A binder at this site had to satisfy a mixed surface: an exposed β-strand edge with backbone groups available for hydrogen bonding, a neighbouring helix, and a sheet face where nonpolar side chains lay among charged ones. The target was a polyhydroxyalkanoic acid system family protein from Hyphomicrobiales, possibly a single domain of it, and the binder was a nanobody. All structures and outcomes here came from structure prediction, and no binding was measured.

Target: MAQPIVVTVSHSLGAAEAQRRIARGLEKGKTELSAVFSAFEADWKANHADLRLVALHQQVTAGLDVFDDVVRVEVSLPWYLSALQDKIAGVLKRQSEKALQIGQG

Starting nanobody: QVQLVESGGGLVQAGGSLRLSCAASGFTISGKLLYWYRQAPGKEREWVAAISGKGNQTRYADSVKGRFTISRDNAKNTVYLQMNSLKPEDTAVYYCNVVEPNDSAYSPSYWGQGTQVTVSA

Folding the sequences together gives this model.
Amino acid sequence: MAQPIVVTVSHSLGAAEAQRRIARGLEKGKTELSAVFSAFEADWKANHADLRLVALHQQVTAGLDVFDDVVRVEVSLPWYLSALQDKIAGVLKRQSEKALQIGQG
Amino acid sequence: QVQLVESGGGLVQAGGSLRLSCAASGFTISGKLLYWYRQAPGKEREWVAAISGKGNQTRYADSVKGRFTISRDNAKNTVYLQMNSLKPEDTAVYYCNVVEPNDSAYSPSYWGQGTQVTVSA
């Protein structure tokens, strides 16, 4: 199995608020995620979400963990999707930052 | 030069306990996210437990919640997994994983070689 992609986004919101913002962003589903993923669903259990995503008609799984000062996203890609690795990582990082409203003045 | 070494695995009867250790060398664990994963034969690697960089938050998979405890000792540069009330389905190779949060597209992460845990009925 290939090593998963790991993306982190630091924040100072606390886990409860960060989780609320991430969940809201996923629920809307109409941002940069739709530029890469044709479908997604999230299954939350406390501060962790199991994500099921579709990219290029292939199912991709991801895990999302929310801590007081960081959100971690882990994505497992099959080898035949490795060309999308940078795009997926970039989209997930940017979308997480947008949902957490980090870097906005 | 960067290395993570898991230890403490072994054979134990159901209901028993084991304590896994993961010692880091070549870098410090302070401030980094620490994870335990496990992989049973023929299965995908799955997340087990996590502890935040400050050590004030822990997370557990539902299958181990209440039975396993993750901890860290920054002075010894080591992360631990205390496993109680072990079940045969806990049988797996256990890996530690250290993730360094950063601003780059990817966060550096390091994996150990794994330690075998076998729980007999």

Residues were numbered sequentially along each chain, without an antibody numbering scheme. Mutations were all in the nanobody, and each variant was built on and compared with the baseline, the best design up to that point.

L33E+Y106I changed a CDR1 leucine that rested against target F67, V70 and R72, and a CDR3 tyrosine that contacted target I5, Q85, D86 and A89 and hydrogen-bonded to D86. The variant was inferior by the score and yielded no reliable binding mode. Burying a carboxylate beside F67 and V70 could have been costly, but the two mutations were not separable here.

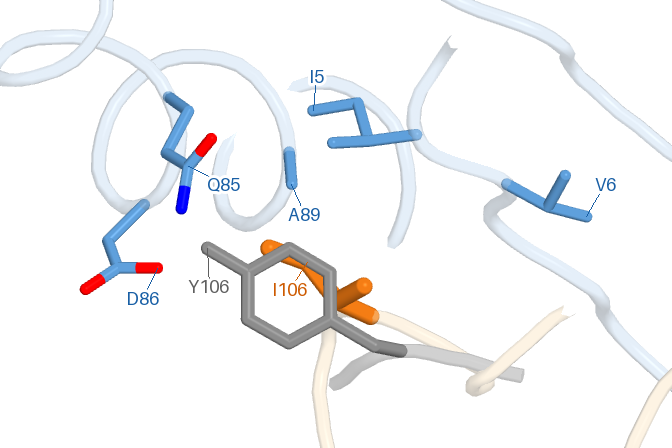
Y106I beside target I5, V6, Q85, D86 and A89, with the old side chain gray, the new one orange and target residues blue. Throughout, dashed lines are the polar contacts of just the one model drawn; the text counts only contacts that most of the models share.

P101V+N102S+S109Q altered CDR3, where P101 lay against target T8, the N102 backbone bonded to target T8 and K93, and S109 had no lasting contact. The modelled interface improved, and all three mutations entered the baseline. V101 now met target V70, S102 kept the backbone bonds, and Q109 reached target V6 and bonded to the P4 backbone. The nonpolar pairing and the added hydrogen bond were both plausible contributors.

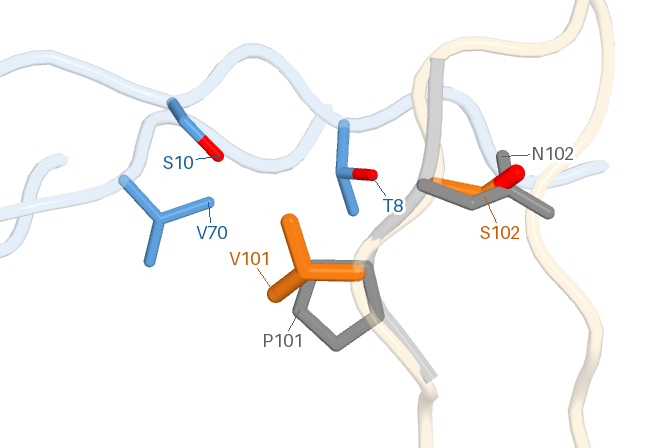
P101V and N102S with target T8, S10 and V70.

Y35P+S102Y replaced a CDR1 tyrosine that bonded to target D65 and leaned on R72, along with the serine whose backbone held target T8 and K93. The modelled interface deteriorated sharply, leaving no dependable pose. Proline lacks both the hydroxyl and a backbone NH and may have disturbed the nanobody's strand, though bulk at 102 could also have hurt.

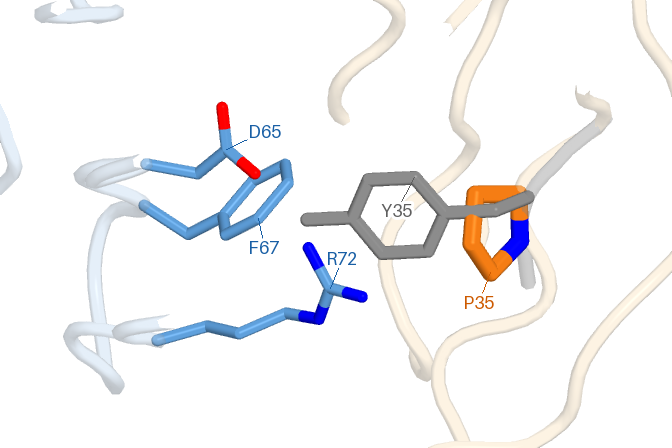
Y35P overlaid on the baseline pose, near target D65, F67 and R72.

L33Y enlarged the leucine nestled among target F67, V70 and R72. This was expected to reduce affinity greatly, and the complex could not be modelled with confidence. The space probably suited a flexible aliphatic side chain better than a rigid, hydroxyl-bearing ring.

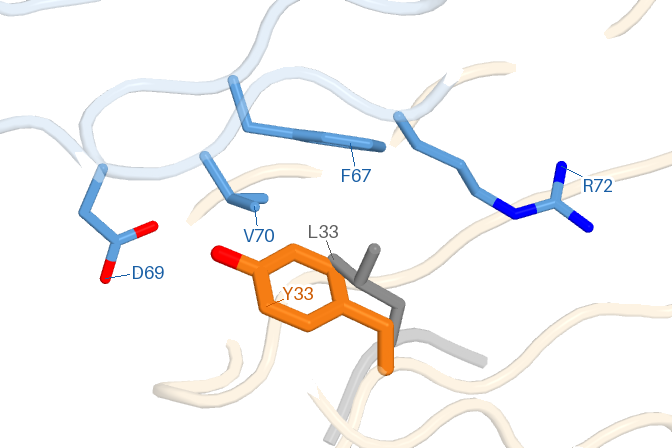
L33Y with target F67, D69, V70 and R72.

G53I+Y106I combined a mutation at a CDR2 glycine lacking stable contacts with replacement of the tyrosine bonded to target D86. The pair was superior by the score and was carried forward. I106 kept contact with target I5, Q85, D86 and A89 without hydrogen bonding, binder A105 settled against A89, and I53 grazed target D69 and V70. Nonpolar contact apparently sufficed at 106, which cast suspicion on L33E in the earlier pairing.

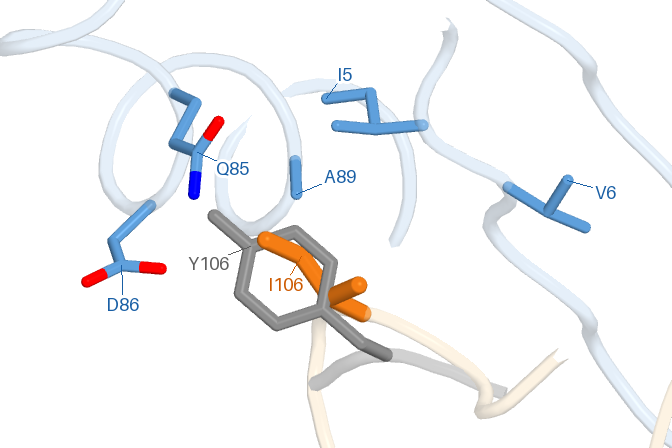
Y106I with target I5, V6, Q85, D86 and A89.

L33M+Q57Y+S102G changed the leucine at target F67, V70 and R72, a CDR2 glutamine that touched target F67 and bonded to D68, and the serine at target T8 and K93. The modelled interface deteriorated. M33 kept the same neighbours, while Y57 traded its D68 bonds for one to target N47 and reached A15. G102 lost the T8 bond, and binder Y35 and R59 released D65 and N47, respectively. New CDR2 contacts with F67, D68 and D69 apparently did not compensate.

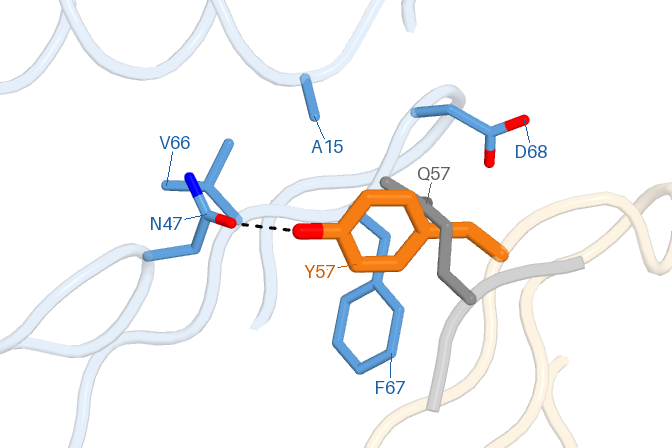
Q57Y with target A15, N47, V66, F67 and D68.

S107I mutated a CDR3 serine that lay along the target's strand edge, pairing backbone to backbone with V6 and hydrogen-bonding to T8. The variant was far inferior by the score, with no credible docking arrangement. Isoleucine removed the hydroxyl and added branched bulk, probably where the two backbones needed to approach closely.

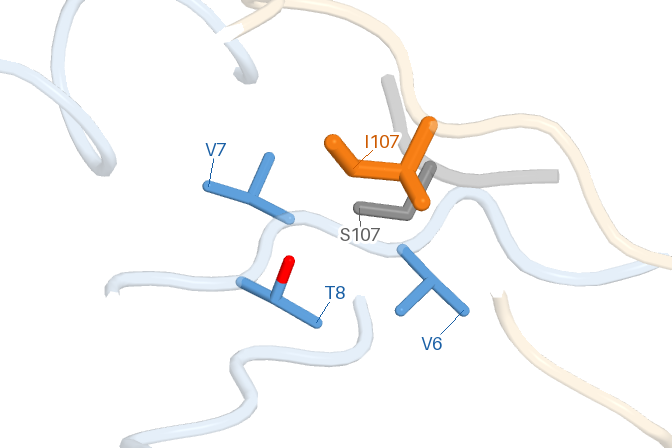
S107I with target V6, V7 and T8.

A105E put an acid in place of the CDR3 alanine touching target A89 on the helix. Predicted affinity was essentially unchanged, and the baseline stayed. E105 lay against target G90 and K93. Elsewhere, binder R59 moved from target N47 to H48 and formed a salt bridge with D65, while binder Q57 lost a bond to D68. Position 105 seemed exposed enough to accept a charge.

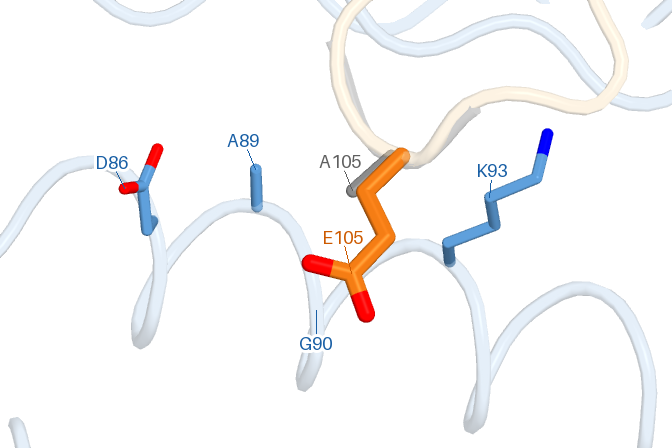
A105E with target D86, A89, G90 and K93.

A50E+A105L+S107K changed a CDR2 alanine that brushed target F67, the alanine at target A89, and the serine paired with target V6 and T8. A large reduction in affinity was expected. L105 spread over the helix, but K107 lost the strand pairing and E50 sat close to the like charge of target D65. Binder Y35, Y37 and Q57 also lost hydrogen bonds. Charge repulsion and the broken pairing were both likely causes.

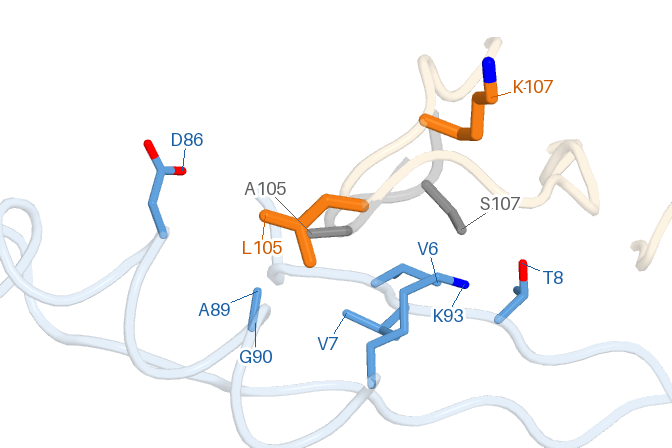
A105L and S107K with target V6, V7, T8, D86, A89, G90 and K93.

S102E introduced a charge at the serine whose backbone bonded to target T8 and K93. On its own, it proved inferior by the score. Those bonds persisted and binder V101 gained contact with T8, so the contacts did not explain the decline.

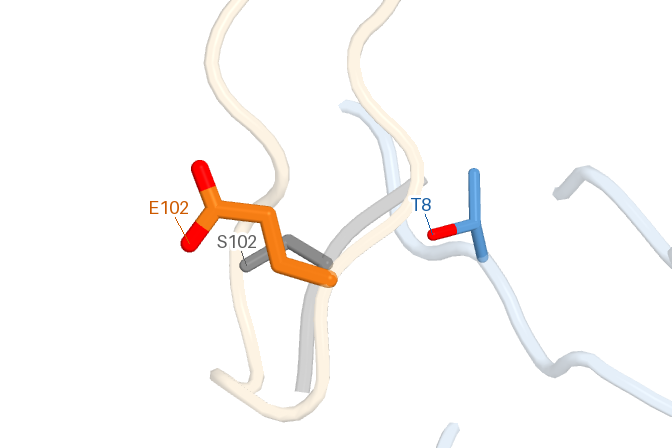
S102E next to target T8.

R59E+S104T+S107Q replaced a CDR2 arginine that bonded to target N47 and the V66 backbone and touched F67, a CDR3 serine skimming target K93, and the serine at target V6 and T8. The modelled interface deteriorated severely, and no trustworthy pose emerged. Reversing a charge near the acidic D65 and lengthening residue 107 could each have been responsible.

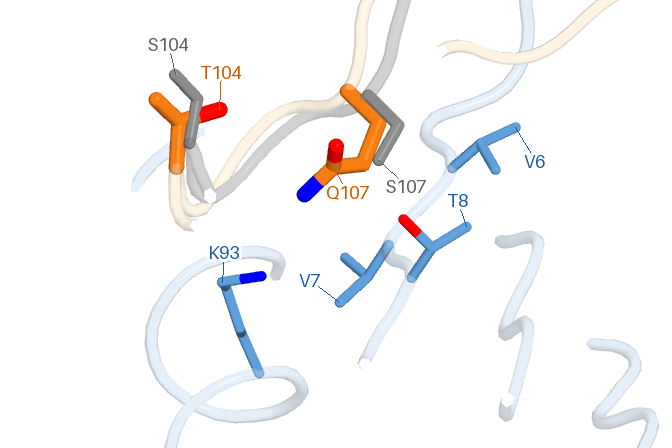
S107Q and S104T with target V6, V7, T8 and K93.

A105Y placed a large ring where alanine had touched target A89. By the score it was level with the baseline, and it was not kept. Y105 covered target A89, G90 and K93 and bonded to R94. As with glutamate, reaching further along the helix seemed to bring no net benefit.

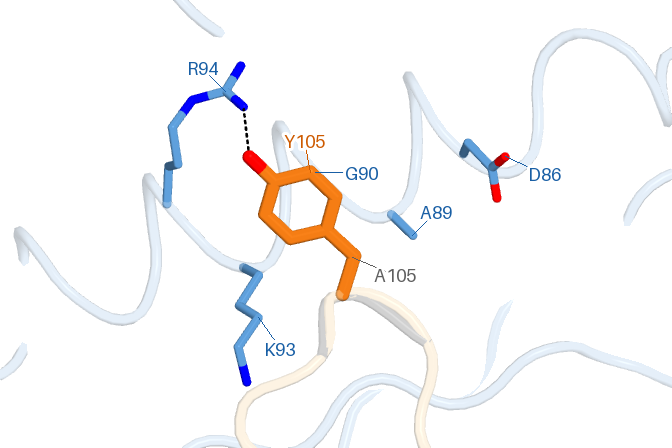
A105Y with target D86, A89, G90, K93 and R94.

A50N gave a neutral amide to the alanine at the fringe of target F67. The mutation was expected to enhance affinity and joined the baseline. N50 itself still only brushed F67, but binder R59 left target N47 for a hydrogen bond to H48 and a salt bridge to D65, and binder Q57 lost a D68 bond. The effect may have been indirect, although the same rearrangement had accompanied A105E without a gain.

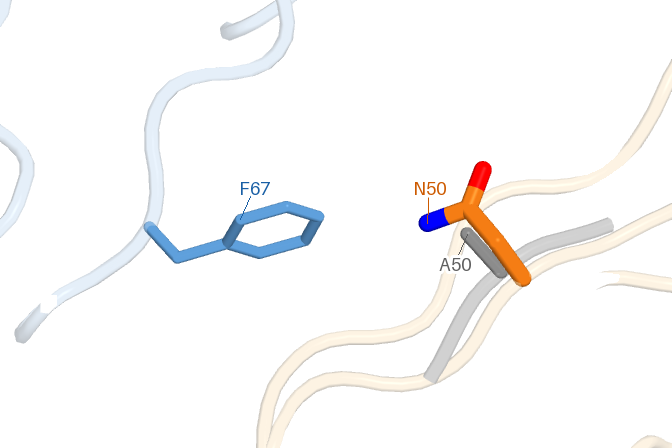
A50N next to target F67.

S104G+Q109E changed the serine lightly touching target K93 and the glutamine bonded to the target P4 backbone. The modelled interface held steady, and the baseline was retained. G104 made a backbone bond to K93, while E109 lost the P4 bond and lay against V6. These changes were either minor or offset each other.

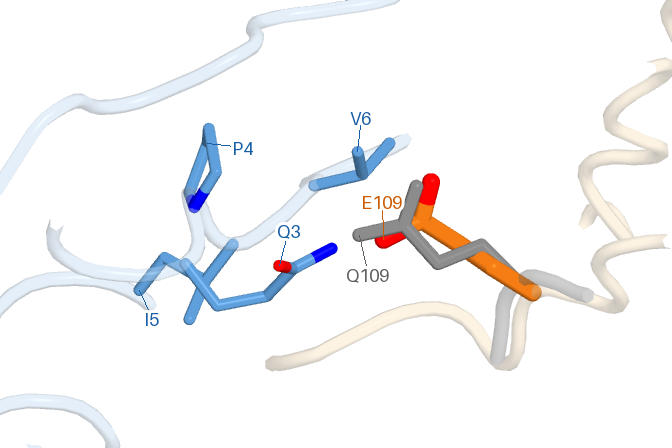
Q109E with target Q3, P4, I5 and V6.

V101L+S102F+S107K enlarged the valine on target V70, the serine bonded to target T8 and K93, and the serine paired with target V6. The result was greatly inferior by the score. L101 shifted to T8, F102 and K107 lost their hydrogen bonds, and binder I106 left target I5. The added bulk probably pushed CDR3 off the strand edge.

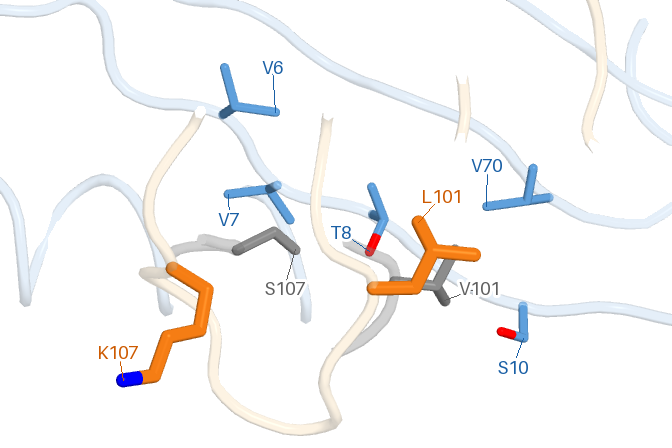
S107K and V101L with target V6, V7, T8, S10 and V70.

I53H+N56R altered CDR2, where I53 grazed target D69 and V70 and N56 bonded to target D68. Together they were expected to reduce affinity. H53 gained a bond to D69, but R56 found no stable partner despite the acids nearby. Losing the well-placed amide may have outweighed the new bond.

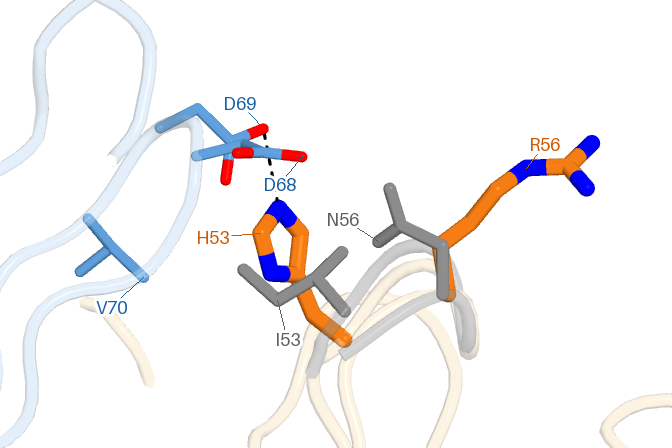
I53H and N56R with target D68, D69 and V70.

Y35H+S102A shortened the tyrosine bridging target D65 and R72 and removed the hydroxyl from the serine at target T8 and K93. The modelled interface deteriorated. A102 kept its backbone bonds and H35 held R72, but the bond to D65 passed to binder N50, and binder S107 lost side contact with target V6. Histidine may have been too short to span both charged residues.

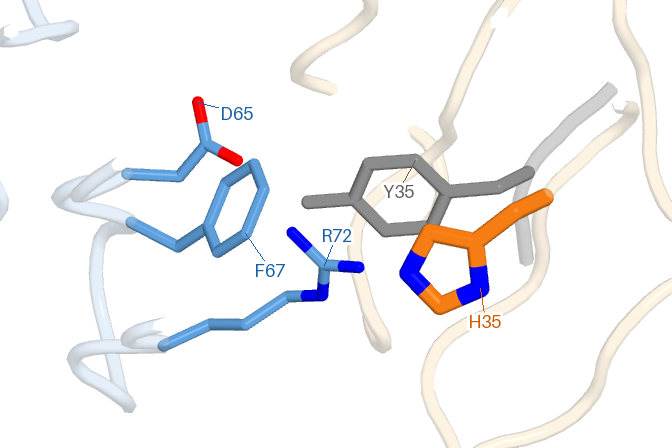
Y35H with target D65, F67 and R72.

S107N substituted a somewhat larger polar residue for the serine bonded to target V6 and T8. Affinity was expected to fall. N107 preserved those bonds and also touched V7, but binder S102 lost its T8 bond and binder A105 left target A89. Even modest extra volume seemed to displace the surrounding loop.

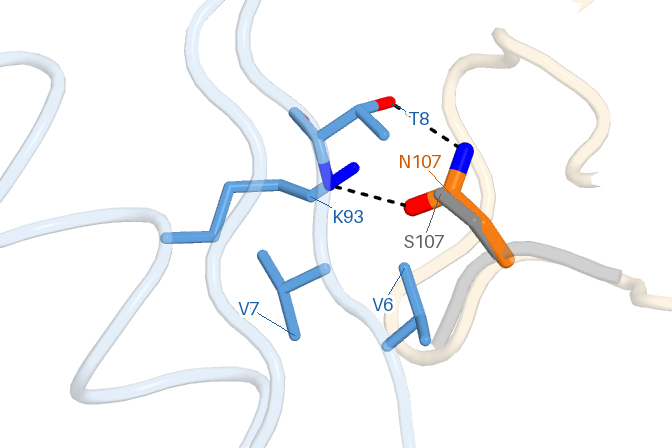
S107N with target V6, V7, T8 and K93.

N56R+R59K+S107T changed the asparagine bonded to target D68, the arginine engaging target H48 and D65, and the serine at target V6 and T8. The modelled interface deteriorated markedly. T107 reproduced the serine's contacts, whereas R56 again had no partner and K59 merely brushed N47. This pointed towards the CDR2 mutations, with lysine apparently unable to stand in for the guanidinium group, but did not clear threonine.

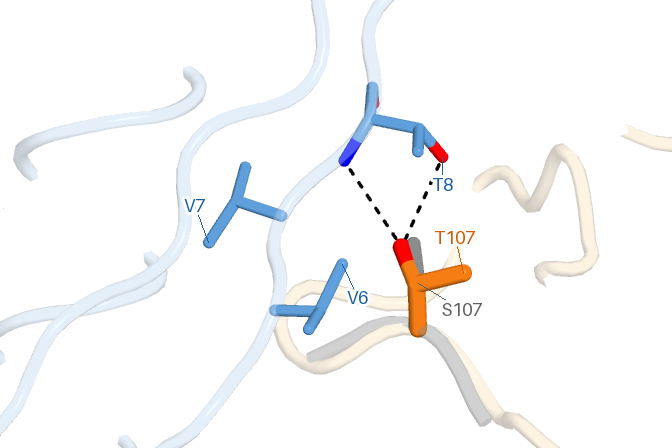
S107T with target V6, V7 and T8.

The best design overall carried A50N+G53I+P101V+N102S+Y106I+S109Q. It was far superior to the starting nanobody by the score, and its interface was predicted with confidence.

Final nanobody: QVQLVESGGGLVQAGGSLRLSCAASGFTISGKLLYWYRQAPGKEREWVANISIKGNQTRYADSVKGRFTISRDNAKNTVYLQMNSLKPEDTAVYYCNVVEVSDSAISPQYWGQGTQVTVSA

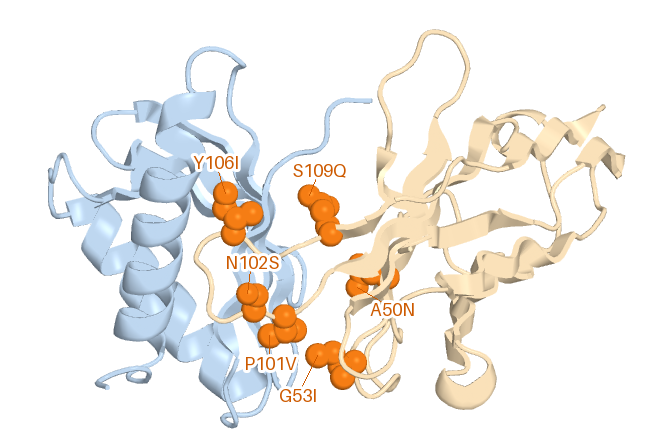
The final complex, with the target pale blue, the nanobody pale orange and side chains differing from the start as orange spheres.

The predictions favored a CDR3 held close to the target's strand edge. Binder position 107 did best as a small hydroxyl-bearing serine at target V6 and T8, and position 102 as a serine bonding through its backbone to target T8 and K93. Aliphatic side chains suited binder 101, at target V70, and 106, between target I5 and the helix. Position 105 accepted varied side chains without benefit.

On the sheet face, the models favored binder L33 against target F67, V70 and R72, surrounded by polar partners: Y35 for target D65 and R72, Y37 for R72 and E74, N56 and Q57 for D68, and R59 for H48 and D65, with a neutral amide at 50. The clearest things to avoid were a larger side chain at 107, tyrosine at 33 and glutamate at 102. Combined mutations also argued, less directly, against acids at 33, 50 or 59, arginine at 56, and replacing Y35 or R59.